# Nanobody substitutions at the surface of a *Ruminococcus* carrier domain

The target is a carrier domain-containing protein from *Ruminococcus* sp., possibly one domain of a longer chain.

Target sequence: MTDTEKKVFDVWAEVFERDDFGIDDDFFEIGGDSMKAMKIYMRLTENIAEVNIDDFFESLTIRSIAEVIDKKYSKGDE

Starting design, a nanobody (VHH) numbered sequentially from its first residue: QVQLVETGGGLVQPGGSLRLSCTASGFTFDNALMTWYRQAPGKQRELVAVIDFSGDDTNYTDSVRGRFTISRDNTKNMVYLQMNSLKPEDTAVYYCNVAFNKSWGQGTQVTVSS

Computed backbone of the complex, before any changes:
Amino acid sequence: MTDTEKKVFDVWAEVFERDDFGIDDDFFEIGGDSMKAMKIYMRLTENIAEVNIDDFFESLTIRSIAEVIDKKYSKGDE
Amino acid sequence: QVQLVETGGGLVQPGGSLRLSCTASGFTFDNALMTWYRQAPGKQRELVAVIDFSGDDTNYTDSVRGRFTISRDNTKNMVYLQMNSLKPEDTAVYYCNVAFNKSWGQGTQVTVSS
């Protein structure tokens, strides 16, 4: 896992209250719903990157949201 | 078609309070997760509060937690944001929305200035 993937994983684990999933698991298949999505979005934008909501909604896996963050929003990981 | 009308904004001194209202139509409000966002000049729109369809589950960003309260009245198809202890950094246009909807209302301007 990349550093961004680890951070996103920790947010998902906190909101789902479990950690028995992987970075390629589909958000809805592991029991995601609208409220969990919004809680994850809030924590991501507070703690990782100021992702706009449209980019977030297009990303259904930890890997995909981490890629969006690294490509468009992360700039200072030196 | 989803329609969202935000009202209640204004100019207020630091430490003051405002209550925003959102009238929603064009969807089944009782099944909808409702949100408040804000957008300060030169910044991206940020989610500040969320409330589930029953009103029992809420969440807030750290910057507003303890100061802002989201609520809803399903009999009136309305969502509210009570904003207490306002700070200059709360200055923004405030928008309500239903979850996953990509269309936005005009918003309501909140300006916190001495």

Structures and binding changes alike are computed, not measured: each change reflects how a structure prediction model rates the variant's interface.

## V50A

Val50 lies in CDR2, where its side chain contacts the target's Met35 and Met38. The substitution trims it to a single methyl group.

Predicted affinity is lower, and the starting design remains the template. The model does not settle on a reliable placement for this mutant, so there are no new contacts to interpret. A plausible reason is the loss of hydrophobic surface facing two methionines.

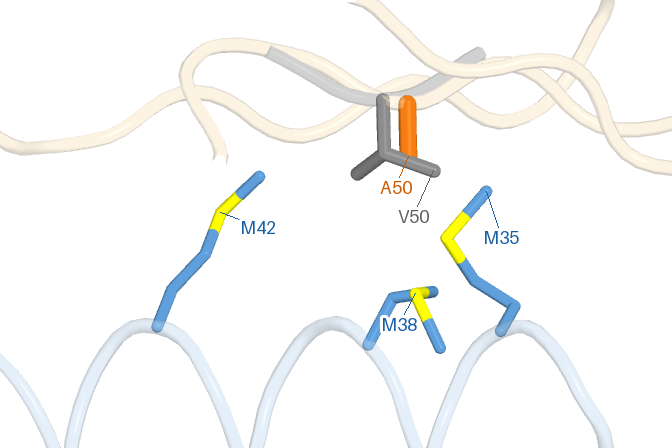
V50A, with the old side chain in gray, the new one in orange and the target's Met35, Met38 and Met42 in blue. Dashes in these pictures mark polar contacts in a single prediction; only those that persist from model to model count as bonds in the text.

## F100Y

Phe100, in CDR3, rests against the target's Ser34 and Phe57. Tyrosine keeps the aromatic ring and adds a hydroxyl.

The substitution is predicted to be harmless, with affinity about the same, and the template is unchanged. Tyr100 touches the same two target residues. The likely reason is that the ring is preserved while the hydroxyl finds no new partner.

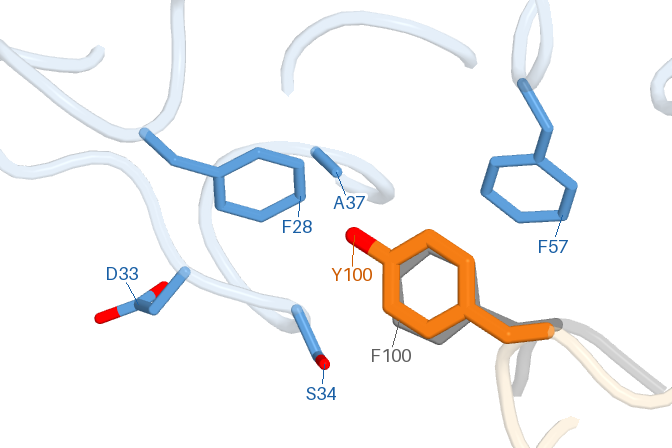
F100Y beside the target's Phe28, Asp33, Ser34, Ala37 and Phe57.

## A99V + F100W

This mutant changes two neighbors in CDR3. In the template, Ala99 only grazes the target's Met38, while Phe100 contacts Ser34 and Phe57.

Together the substitutions are expected to enhance affinity, and both are carried forward. Val99 now makes full contact with Met38. Trp100 reaches Phe28, Ser34, Ala37 and Phe57 and forms a hydrogen bond to Ser34, although the binder's Thr35 loses its contact with Met38. The larger hydrophobic and aromatic surface probably helps, but the pair does not show how much each residue contributes.

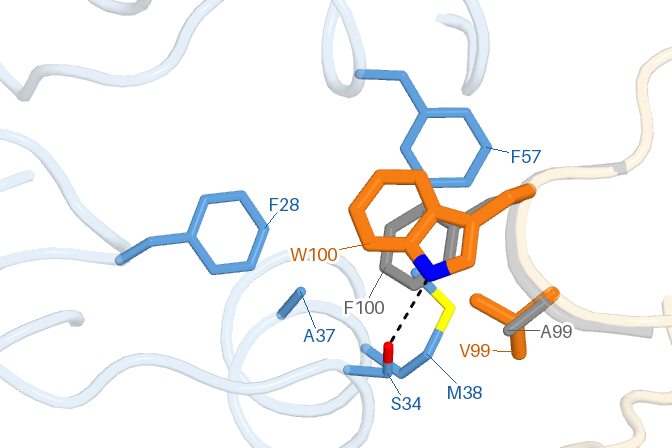
A99V and F100W with the target's Phe28, Ser34, Ala37, Met38 and Phe57.

## D52M + N59W

Both positions are in CDR2. Asp52 sits at the margin of the target's Met35, and Asn59 contacts Lys39 and Met42. The mutant places a large, nonpolar side chain at each.

Predicted affinity is far lower, so the template keeps Asp52 and Asn59. No reliable pose emerges, and the contacts cannot explain the result. Crowding from two bulkier side chains is one possibility; the pair does not reveal which matters more.

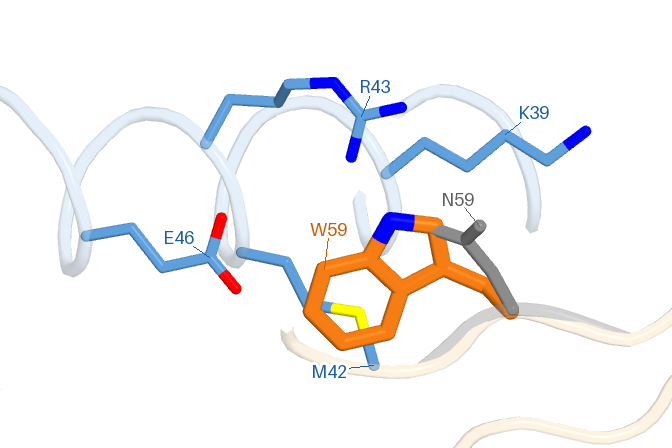
N59W laid onto the earlier design's pose, with the target's Lys39, Met42, Arg43 and Glu46.

## V99L

Val99, now part of the template, contacts the target's Met38. Leucine is also hydrophobic but one carbon larger.

The substitution is expected to reduce affinity and is not kept. Leu99 holds Met38 and adds Phe57, yet the neighboring Trp100 loses its contacts with Phe28 and Ser34, including the hydrogen bond. The extra bulk at 99 may disturb the tryptophan, costing more than it gains.

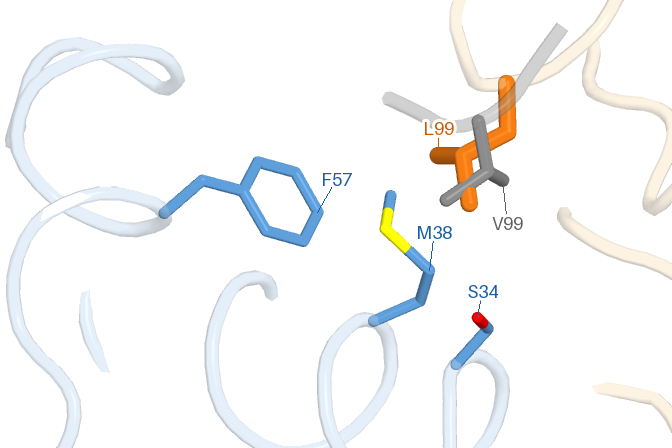
V99L near the target's Ser34, Met38 and Phe57.

## L33A + W100I

Leu33, in CDR1, contacts the target's Ser34 and Met35. Trp100 covers Phe28, Ser34, Ala37 and Phe57 and hydrogen-bonds to Ser34. Both are replaced by smaller side chains, and position 100 loses its aromatic ring.

The double mutant is predicted to be harmful, and the template stands. Ala33 is left at the edge of Ser34 and Ile100 at the edge of Phe57. Thr35 gains Met38 and Asp52 gains Met35, but Tyr37 loses Ile53. Lost hydrophobic coverage is the likely cause, though the two substitutions cannot be separated here.

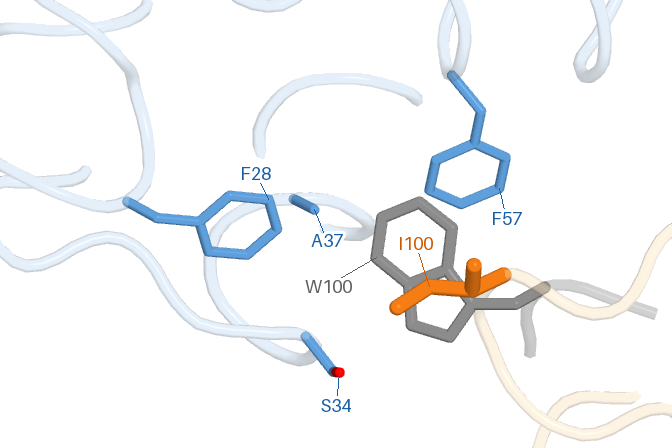
W100I with the target's Phe28, Ser34, Ala37 and Phe57.

## D57E + N59V

In CDR2, Asp57 contacts the target's Met35 and forms a salt bridge with Lys39, while Asn59 touches Lys39 and Met42. Glutamate keeps the negative charge on a longer side chain; valine replaces a polar amide with a hydrophobic group.

Predicted affinity is higher, and both substitutions join the template. Glu57 and Val59 keep all of their predecessors' contacts, and Thr61 regains Met42. Valine's hydrophobic character may suit Met42 better than asparagine's amide, but the contacts barely change and the credit cannot be divided.

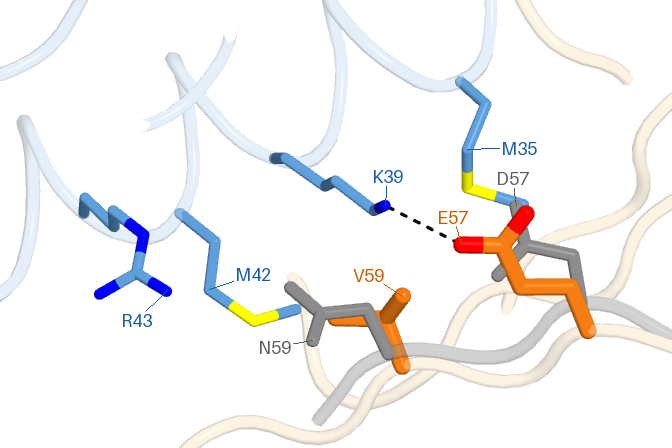
D57E and N59V beside the target's Met35, Lys39, Met42 and Arg43.

## W100F

This mutant returns position 100 to phenylalanine while Val99 stays. Trp100 contacts the target's Phe28, Ala37 and Phe57 and hydrogen-bonds to Ser34.

Affinity is expected to fall, so tryptophan stays in the template. Phe100 touches only Ser34 and Phe57. The smaller ring covers less surface, and its side chain cannot form a hydrogen bond, which probably accounts for the loss.

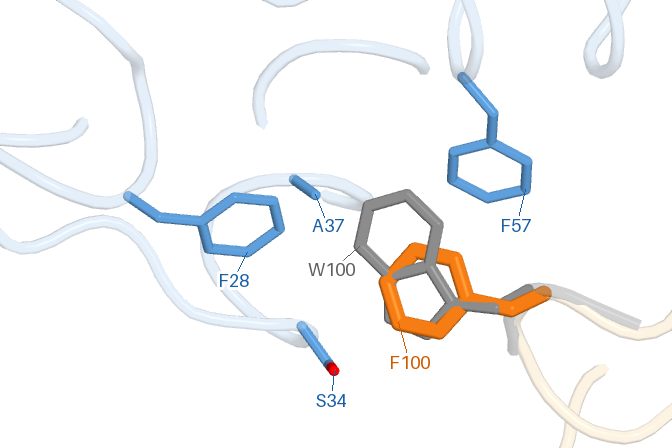
W100F with the target's Phe28, Ser34, Ala37 and Phe57.

## V59T + V99Y

Val59, in CDR2, contacts the target's Lys39 and Met42; Val99, in CDR3, contacts Met38. Threonine is close to valine in size but polar, while tyrosine is much larger.

The combination is predicted to be harmful and is not carried forward. Thr59 keeps both of its contacts, and Tyr99 adds Ser34 and Phe57 to Met38. Elsewhere, Trp100 loses Phe28 and its hydrogen bond to Ser34, and Tyr37 loses Ile53. Tyrosine's bulk may be displacing Trp100, but the threonine could also contribute.

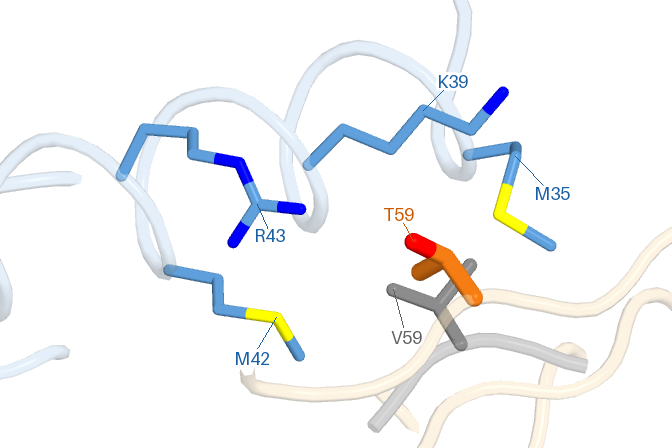
V59T near the target's Met35, Lys39, Met42 and Arg43.

## V99T

Here position 99 changes alone, from a valine touching the target's Met38 to a similarly sized side chain with a hydroxyl.

Predicted affinity is lower, and Val99 is retained. The mutant nevertheless has more contacts at this site: Thr99 touches Ser34, Met38 and Phe57, and Thr35 regains Met38. Asp62 loses the hydrogen bond its backbone makes to Glu46. A polar group placed against Met38 and Phe57 is a likely, though unproven, penalty.

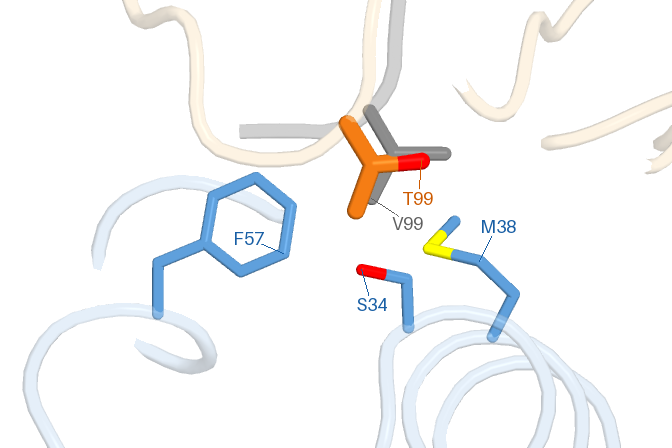
V99T with the target's Ser34, Met38 and Phe57.

## L33D + V50A

Leu33 contacts the target's Ser34 and Met35, and Val50 contacts Met35 and Met38. One substitution introduces a negative charge; the other shortens a hydrophobic side chain.

Together they are predicted to be harmless, leaving affinity about the same and the template as it was. Both new residues keep the old contacts, while Thr35 gains Met38, Gln44 gains Asn52 and Asp52 gains Met35. These small gains may offset the lost hydrophobic surface, so the cost of Ala50 appears to depend on its surroundings.

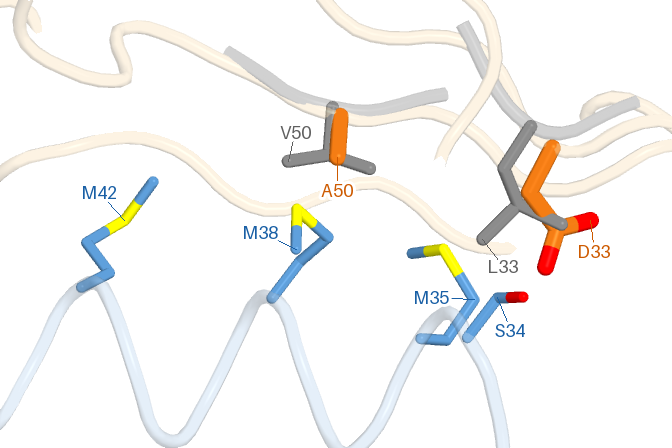
L33D and V50A beside the target's Ser34, Met35, Met38 and Met42.

## L33R

Leu33 again starts in contact with the target's Ser34 and Met35. Arginine is longer and positively charged.

The substitution is expected to reduce affinity, and Leu33 stays. Arg33 keeps both contacts and adds a hydrogen bond to Ser34; Thr35 gains Met38 and Val99 gains Ser34. Trp100, however, loses its own hydrogen bond to Ser34. The large arginine may be competing with the tryptophan for that serine.

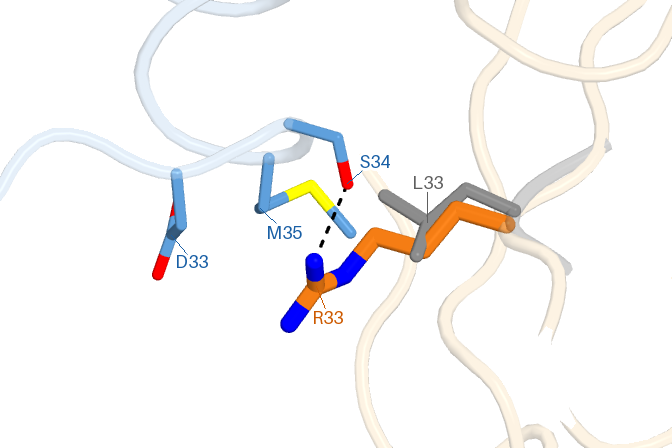
L33R with the target's Asp33, Ser34 and Met35.

## E57L

Glu57 contacts the target's Met35 and forms a salt bridge with Lys39. Leucine is hydrophobic and uncharged.

Predicted affinity is far lower, and the template retains Glu57. The model gives no dependable pose, so new contacts cannot be read. The simplest inference is that leucine leaves Lys39 without its charged partner.

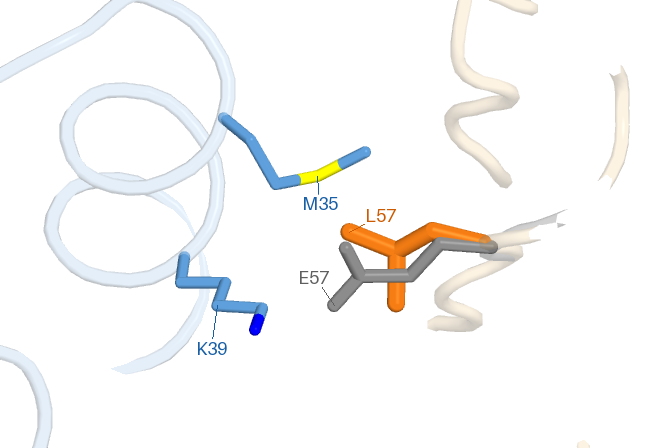
E57L laid onto the earlier design's pose, with the target's Met35 and Lys39.

## D52W + E57D

Asp52 sits at the margin of the target's Met35, close to Glu57 with its Met35 contact and Lys39 salt bridge. The mutant puts a large aromatic at 52 and a shorter acid at 57.

The pair is expected to reduce affinity sharply and is not kept. Again there is no trustworthy pose. Asp57 formed the same salt bridge in the starting design, so the bulky tryptophan is the likelier problem, though this mutant does not isolate it.

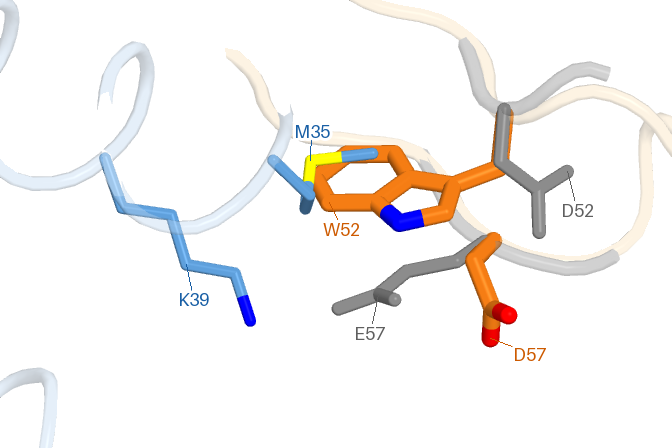
D52W and E57D laid onto the earlier design's pose, with the target's Met35 and Lys39.

## E57L + K102I

Two salt bridges are at stake: Glu57 with the target's Lys39, and Lys102, in CDR3, with Glu58. Both binder residues become hydrophobic.

The double mutant is predicted to be harmful, and the template is unchanged. Leu57 still touches Met35, and Ile102 contacts Phe57, but both salt bridges are gone. Their loss plausibly explains the decline. The contacts do not explain why it is smaller than for E57L alone.

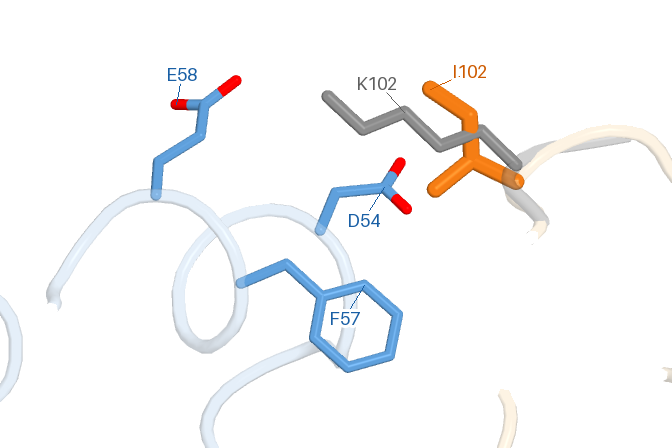
K102I near the target's Asp54, Phe57 and Glu58.

## L33V

Leu33 contacts the target's Ser34 and Met35. Valine stays hydrophobic but is shorter and branches closer to the backbone.

Predicted affinity is higher, and Val33 enters the template. It keeps both contacts, while Thr35 gains Met38, Asp52 gains Met35 and Val99 gains Ser34. The more compact side chain may let its neighbors settle closer to the target.

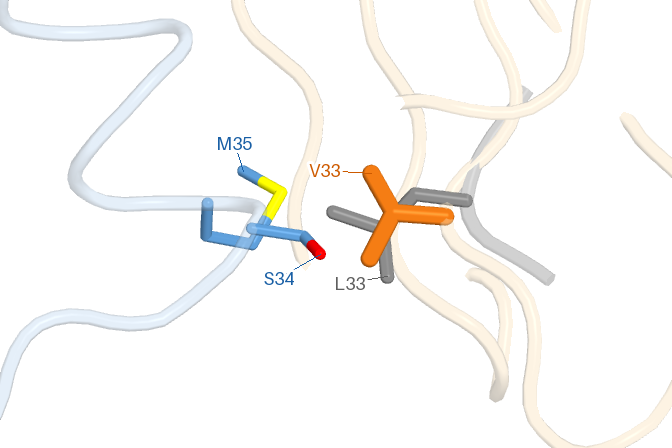
L33V beside the target's Ser34 and Met35.

## V59N + W100F

Val59 contacts the target's Lys39 and Met42. Trp100 touches Phe27, Phe28, Ala37 and Phe57 and hydrogen-bonds to Ser34. This mutant restores the starting residue at both positions.

Affinity is expected to drop sharply, so neither reversal is kept. Asn59 holds only Met42. Phe100 contacts Phe28, Ser34, Ala37 and Phe57 but has no hydrogen bond, and Val33 and Asp52 both lose Met35. Reduced hydrophobic surface and the missing hydrogen bond are likely factors, with their shares unresolved.

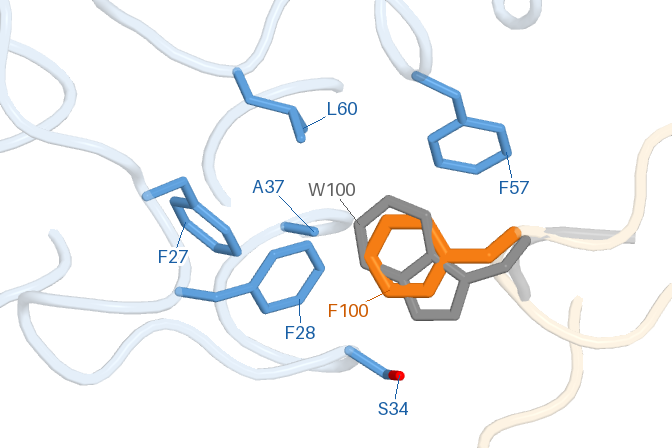
W100F with the target's Phe27, Phe28, Ser34, Ala37, Phe57 and Leu60.

## Final design

The best design carries L33V + D57E + N59V + A99V + F100W, and its predicted affinity is far higher than that of the starting design.

Final sequence: QVQLVETGGGLVQPGGSLRLSCTASGFTFDNAVMTWYRQAPGKQRELVAVIDFSGDETVYTDSVRGRFTISRDNTKNMVYLQMNSLKPEDTAVYYCNVVWNKSWGQGTQVTVSS

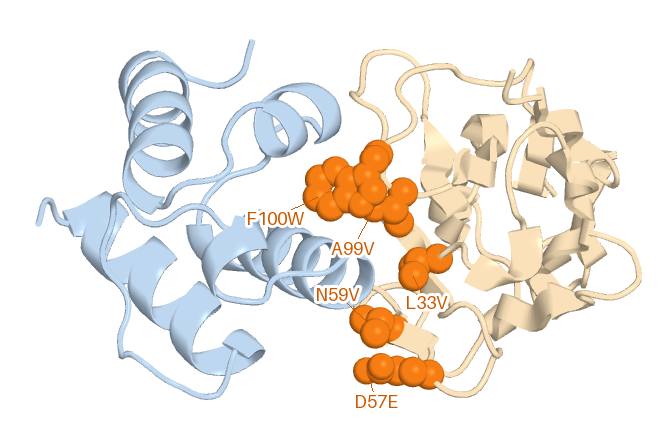
The whole final complex, with the target in pale blue, the binder in pale orange and the side chains that differ from the start as orange spheres.

## What this target wants from a binder

The predictions favor a hydrophobic CDR3 contact flanked by charge pairs. Position 100 carries much of it: tryptophan spans the target's Phe27, Phe28, Ala37 and Phe57 and hydrogen-bonds to Ser34, and phenylalanine alone in its place is predicted to be worse. Position 99 favors valine. Leucine and threonine each lower predicted affinity on their own, so extra contacts there are no guarantee of a gain.

At position 33, compact hydrophobic valine is favored over leucine, and arginine is disfavored. Position 50 sits against Met35 and Met38, where valine looks the safer choice, although alanine was tolerated alongside L33D.

Position 57 needs an acid to pair with Lys39; leucine is strongly disfavored. Any advantage of glutamate over aspartate is unproven, because that change arrived with N59V. Valine at 59 is likewise supported only by combined substitutions. Lys102 is worth keeping for its salt bridge with Glu58, though it was replaced only together with Glu57.

The predictions advise against large hydrophobic side chains at position 52, with the caution that both examples came in pairs. More broadly, they disfavor giving up a charge pair for a hydrophobic side chain, or adding bulk that disturbs Trp100.